User: A phenylalanine sits among lysines and small hydrophobic side chains on a helix of my target, the bacterial very short patch repair endonuclease. How does my 74-residue minibinder meet this site?

Target: MADSLSKEQRSHNMAKIKGRDTSPELAVRRTAHRLGLRYRLHCRDLPGTPDLVFAKHQLVIFVHGCFWHRHAGCRFAYTPKSRVKFWTEKFKQNVTRDLRNENTLISLGWRVDVIWECETHNGSTLESRLRECITKS

Starting binder: QPSEETRAAVELLEALLQQLESRARHAGGDENRRRRLREAFQGFLEFIEQSGIPDVPEIRRLKRRARAALARLQ

Predicted starting complex, target first:
Amino acid sequence: MADSLSKEQRSHNMAKIKGRDTSPELAVRRTAHRLGLRYRLHCRDLPGTPDLVFAKHQLVIFVHGCFWHRHAGCRFAYTPKSRVKFWTEKFKQNVTRDLRNENTLISLGWRVDVIWECETHNGSTLESRLRECITKS
Amino acid sequence: QPSEETRAAVELLEALLQQLESRARHAGGDENRRRRLREAFQGFLEFIEQSGIPDVPEIRRLKRRARAALARLQ
């Protein structure tokens, strides 16, 4: 019944469900919904495919994992103790791509903000952060 | 000549600093963004100090750039 459906559907849904139930992106989307904000998801015609696009506010938000996108000063942005050169090159690739996407979005007239994964764990903290992104001051 | 690991670290730190500098140039008068950038530059400097990376000339230049950016955000 649910198990047989989940077997085949699990194969196709793994990439989707993995990010839906526990992902930092989902937390931000739920918070935006609670605040009554209107947004678009997965805008493929924008550099970097921002996680949320708030057209009314001319704002895009990237929801970044602290480890992979190197949140400066964050304890979750640790450096692996082995294969250091390998990891450093991977981090540089991510950071360089992030910068390129941000610069292009800005040149197209968008405001760009990042909400870090570590900021999504507490609901009131995330709500305050999102209100800051929407408000220019 | 610095080790390969030191060179890779310098390149990563350069990319990170460029990203922070770009955000700082586009922050304008937005005090929330300016405050968060000050925290980010401080975290960048703290990471370097705690990392064990040799204080080669390239690292010293990165630290000077970060401190200059911080001064502009005060």

Reply: All structures and binding outcomes here are computed predictions, not laboratory measurements. That phenylalanine is the target's Phe91, and the binder's Leu12 rests against it. The binder's first helix follows the target's surface from Lys85 to Ile106, while its second helix pairs Arg33, Arg35 and Arg36 with the target's Asp113, Glu132 and Glu119, respectively.

User: What does H26Y do in the binder's first helix?

Reply: It is predicted to be neutral. Histidine and tyrosine both lie against the target's Ile106, so either ring seems to serve. The starting design remains the current lead.

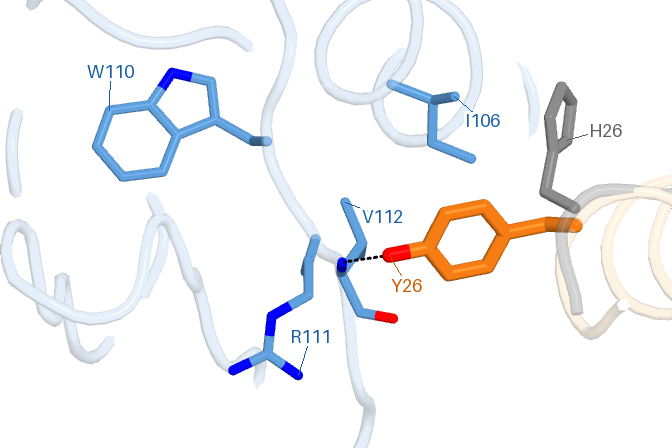
H26Y, with the old side chain in gray, the new one in orange, and the target's Ile106, Trp110, Arg111 and Val112 in blue. These views use one predicted model apiece and draw its polar contacts as dashes; the text follows the consensus of the predictions, so the two can differ.

User: And H26E at the same position?

Reply: That is predicted to be severely damaging. The mutant cannot be placed reliably on the target, so its contacts are unknown. A plausible inference is that a carboxylate makes a poor substitute for a ring beside the target's hydrophobic Ile106.

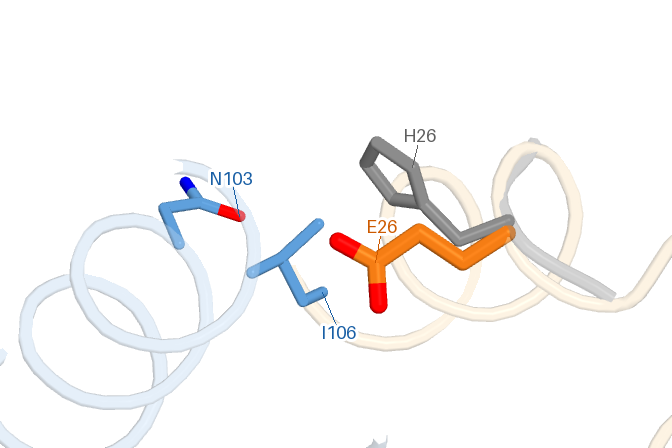
H26E laid onto the earlier design's pose, near the target's Asn103 and Ile106.

User: What about a glutamate elsewhere on that helix, Q18E?

Reply: This change is predicted to be tolerated, with no gain to carry forward. Both side chains only graze the target's Leu99, which may be why the added charge matters little.

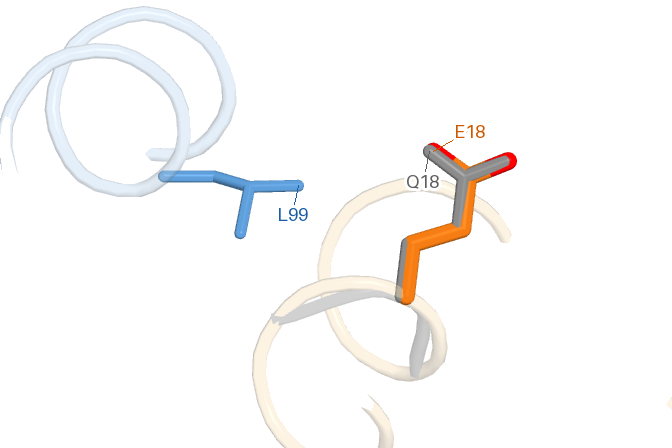
Q18E beside the target's Leu99.

User: How does L16P fare?

Reply: The mutant is expected to be a much weaker binder. Leucine nestles against the target's Arg70 and Val95, whereas proline leaves no dependable model of the complex. Proline lacks the backbone hydrogen needed for helical hydrogen bonding, so it probably distorts the middle of the first helix.

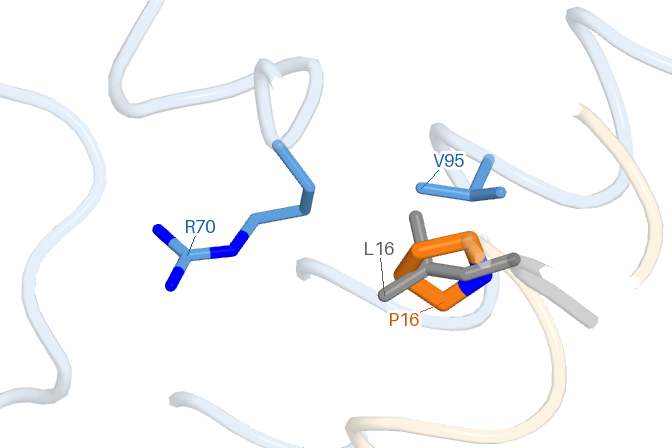
L16P with the target's Arg70 and Val95.

User: And its neighbour, A15V?

Reply: It is predicted to be beneficial, and the mutant becomes the current lead. Alanine meets the target's Val95, while valine also reaches Thr96, suggesting that the extra methyl groups cover more surface. Elsewhere, the binder's Gln19 gains a hydrogen bond to the target's Glu102, and its Arg33 loses one to the target's Val112 backbone.

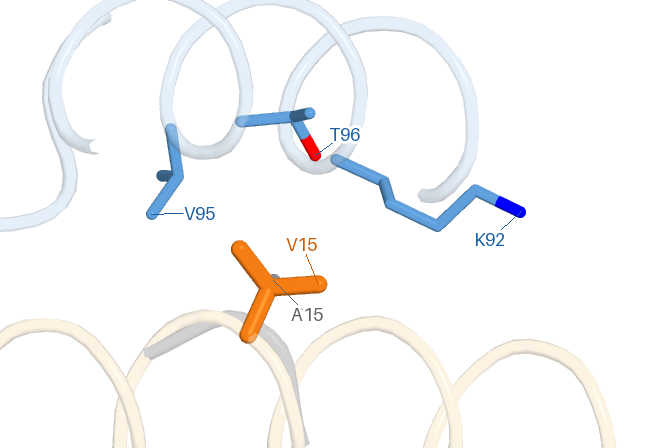
A15V among the target's Lys92, Val95 and Thr96.

User: What happens with S22N?

Reply: The modelled interaction gets weaker, so serine stays. Asparagine preserves this first-helix position's hydrogen bond to the target's Asn103 and adds contact with Leu99. Those contacts do not explain the decline.

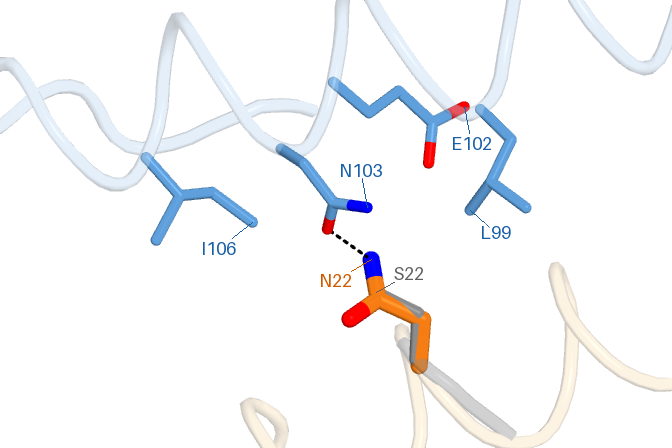
S22N with the target's Leu99, Glu102, Asn103 and Ile106.

User: On the second helix, what does R36E do?

Reply: It is predicted to be strongly deleterious. Arginine forms a salt bridge with the target's Glu119 and lies against Arg129 despite their shared charge. With glutamate, the binding arrangement becomes uncertain. The likely cause is that attraction to Glu119 turns into repulsion, for which the nearby Arg129 apparently cannot compensate.

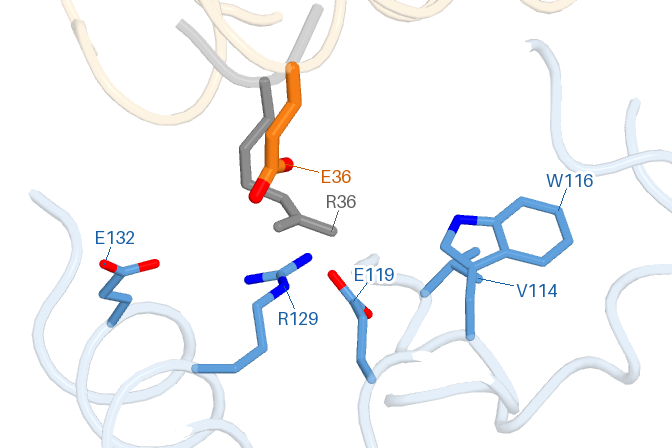
R36E with the target's Val114, Trp116, Glu119, Arg129 and Glu132.

User: And F47H, farther along that helix?

Reply: It scores above the current lead and is kept. Either ring merely brushes the target's Thr79, so the local contacts offer no clear reason. The binder's Arg33 does regain its hydrogen bond to the target's Val112 backbone, which may reflect a small shift in how the helix sits.

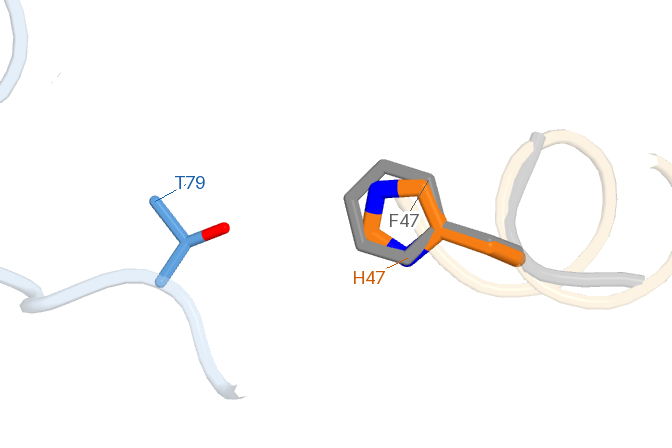
F47H near the target's Thr79.

User: What about F44T?

Reply: It is predicted to be neutral and is not adopted. This second-helix position hardly reaches the target's Ala72 with either side chain. The binder's Arg33 loses its bond to the target's Val112 again, which suggests that this bond alone decides little.

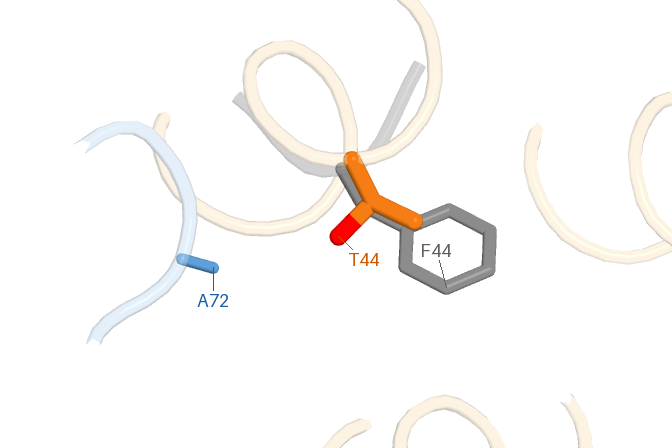
F44T near the target's Ala72.

User: How does the combination R7Q+L16I+Q19T+L37Q do?

Reply: It scores level with the current lead, which stays. Binder positions 7 and 37 have no consistent target contact before or after. Ile16 retains leucine's contacts with the target's Arg70 and Val95, while Thr19 stays against Leu99 but lacks glutamine's hydrogen bond to Glu102.

Elsewhere, the binder's Arg33 swaps its bond to the target's Val112 backbone for bonds to the Cys133 and Thr135 backbones. Its Arg36 gains a salt bridge to the target's Glu132, and its Asp30 loses a hydrogen bond to Ser137. Gains and losses may cancel.

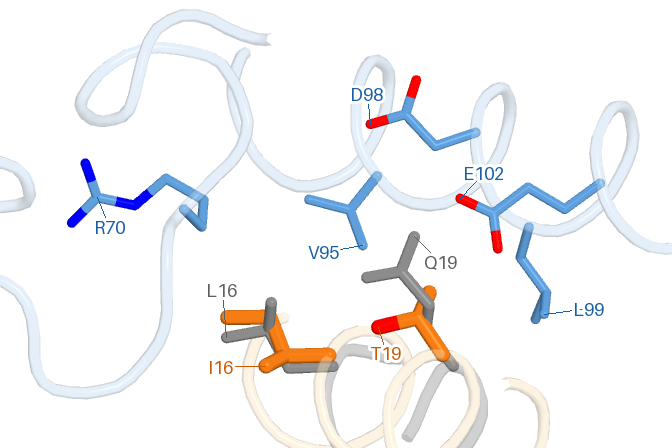
Q19T and L16I with the target's Arg70, Val95, Asp98, Leu99 and Glu102.

User: What does E4L do at the start of the first helix?

Reply: It is predicted to be tolerated, but is not carried forward. Glutamate makes a salt bridge with the target's Lys85, which leucine only skims. An ion pair at the edge of an interface often contributes little because water competes for both charges, and that may apply here.

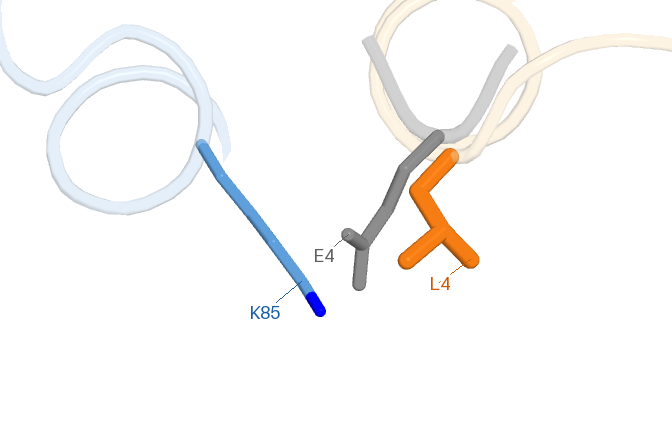
E4L beside the target's Lys85.

User: And E11Y+Q18V+H26L+G43L?

Reply: This mutant scores far below the current lead, and no trustworthy bound arrangement emerges. Beforehand, the binder's Glu11 pairs with the target's Lys92 and its His26 rests on Ile106. Its Gln18 makes glancing contact with the target's Leu99, as its Gly43 does with Ala72 and Gly73. Lost contacts or added bulk could be responsible, but no single change can be blamed.

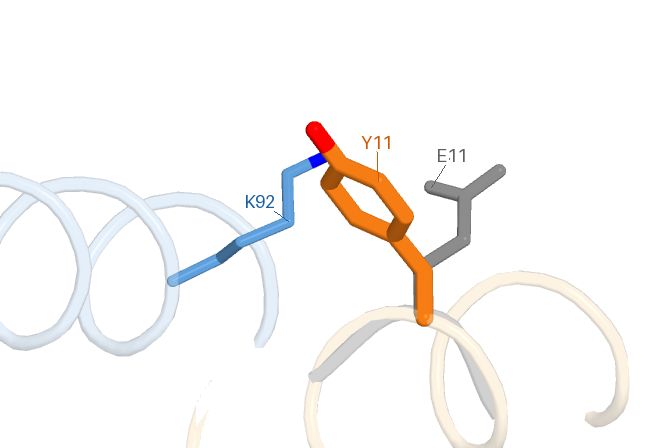
E11Y laid onto the earlier design's pose, beside the target's Lys92.

User: What about A9L+L16E+Q19L+D30N?

Reply: The set is predicted to be advantageous, and all four changes join the current lead. The binder's Ala9 scarcely meets the target's Thr88, whereas Leu9 settles against Val84. Its Leu19 gives up glutamine's hydrogen bond to the target's Glu102 but covers Val95 and Asp98 as well as Leu99. Its Glu16 still lies against the target's Arg70 and Val95, and its loop residue Asn30 touches Ser137 without aspartate's hydrogen bond.

Broader hydrophobic contact is a reasonable explanation, perhaps helped by a negative charge near Arg70, though the contributions cannot be separated.

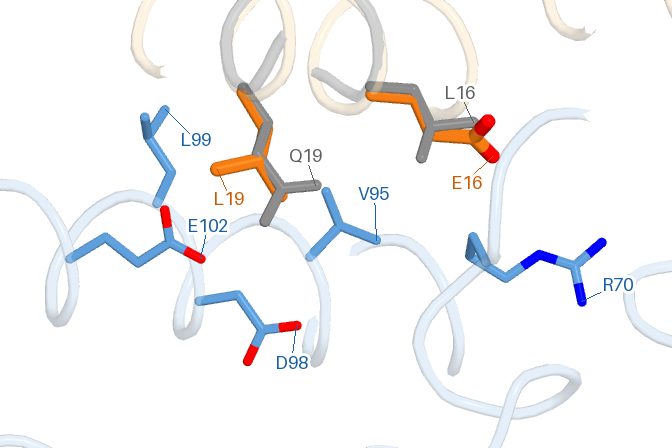
Q19L and L16E with the target's Arg70, Val95, Asp98, Leu99 and Glu102.

User: What if position 15 reverts, with V15A?

Reply: The modelled interaction is about the same, and valine stays. Here valine presses against the target's Lys92 and Val95, while alanine only brushes those two and Thr96. Valine's earlier advantage seems to depend on its surroundings, possibly because the binder's Leu19 now also covers Val95.

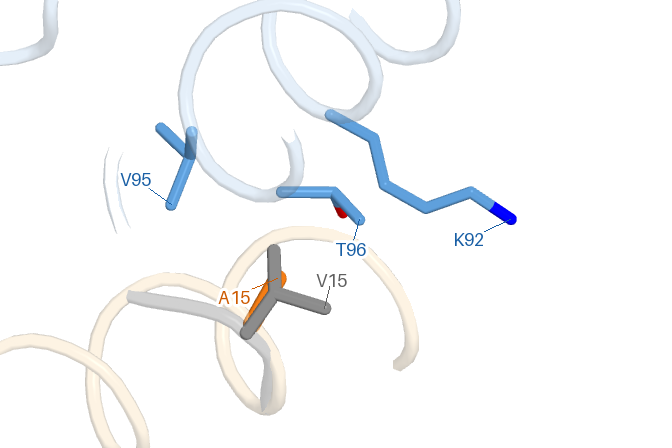
V15A among the target's Lys92, Val95 and Thr96.

User: How does S22F compare?

Reply: It is predicted to be neutral, so serine is retained. Phenylalanine trades the hydrogen bond to the target's Asn103 for packing across Leu99, Glu102, Asn103 and Ile106, perhaps an even exchange. Since this large ring fits, size alone is unlikely to explain the earlier asparagine result.

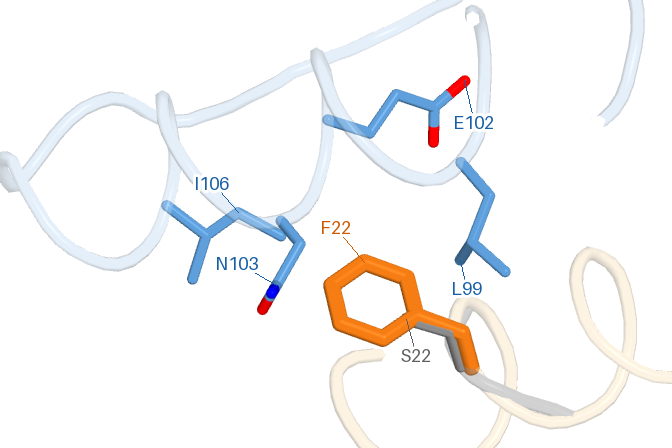
S22F with the target's Leu99, Glu102, Asn103 and Ile106.

User: And the shorter acid in E11D?

Reply: It scores alongside the current lead without replacing it. On the first helix, glutamate bridges to the target's Lys92 but also sits near the negatively charged Glu89. Aspartate only just reaches Lys92, so an attraction and a repulsion may disappear together.

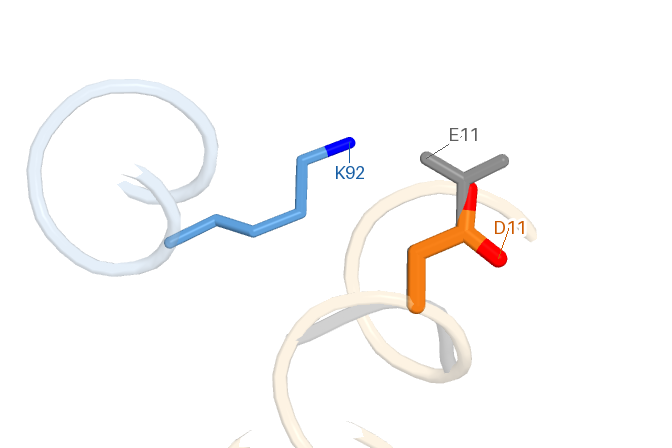
E11D beside the target's Lys92.

User: What does L19I do?

Reply: It is predicted to be tolerated, with leucine remaining in place. Isoleucine keeps the contacts with the target's Val95, Asp98 and Leu99 and adds Glu102. Meanwhile, the binder's Glu16 loses contact with Val95, and its Glu11 no longer sits close to the target's Glu89. Either branched side chain appears to suit this patch.

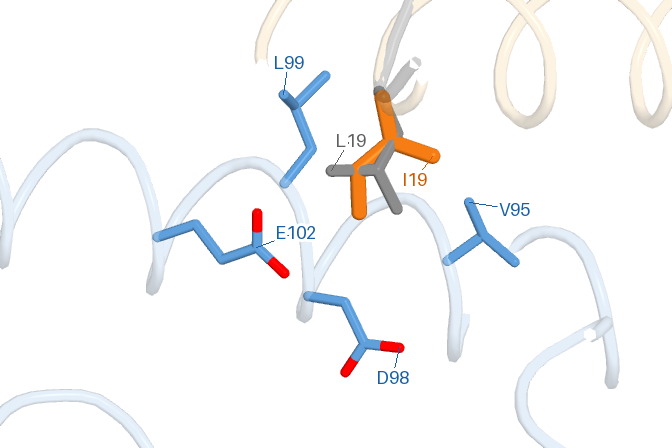
L19I with the target's Val95, Asp98, Leu99 and Glu102.

User: And N32E on the second helix?

Reply: The mutant is expected to bind about as well, and is not adopted. Both side chains touch the target's Glu132, but glutamate brings like charges together, and the binder's Arg35 loses its salt bridge to that residue. This pairing therefore looks dispensable.

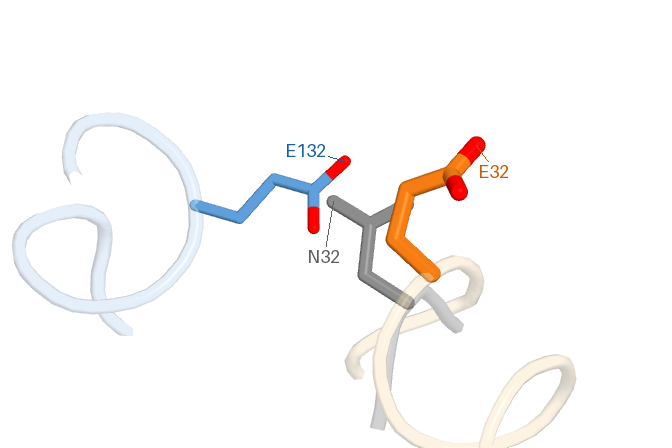
N32E beside the target's Glu132.

User: Which design comes out best overall?

Reply: The one carrying A9L+A15V+L16E+Q19L+D30N+F47H. It is expected to be a much stronger binder than the start, and its interface is modelled with confidence.

Final binder: QPSEETRALVELLEVELQLLESRARHAGGNENRRRRLREAFQGFLEHIEQSGIPDVPEIRRLKRRARAALARLQ

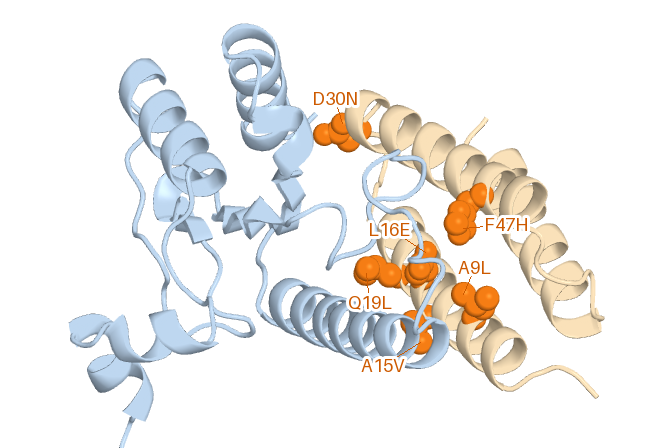
The whole final complex, with the target in pale blue, the binder in pale orange, and side chains that differ from the start as orange spheres.

User: So what does this target want from a binder?

Reply: The predictions favor an unbroken first helix with a hydrophobic face: Leu9 on the target's Val84, Leu12 on Phe91, valine or, in the final setting, alanine at 15, and leucine or isoleucine at 19 over Val95 and Leu99. Position 16 accommodates leucine and, within combinations, isoleucine or glutamate. Farther along, they favor serine or phenylalanine at 22, and histidine or tyrosine at 26 against the target's Ile106.

On the second helix, they favor Arg36 facing the target's Glu119, and histidine over phenylalanine at 47. The binder's Arg23 and Arg33 also form salt bridges, to the target's Glu102 and Asp113, though like Leu12 they are never varied. The ion pairs made by binder positions 4, 11 and 35 appear more negotiable.

The changes to avoid are proline at 16, glutamate at 26 or 36, asparagine at 22, and the combination E11Y+Q18V+H26L+G43L.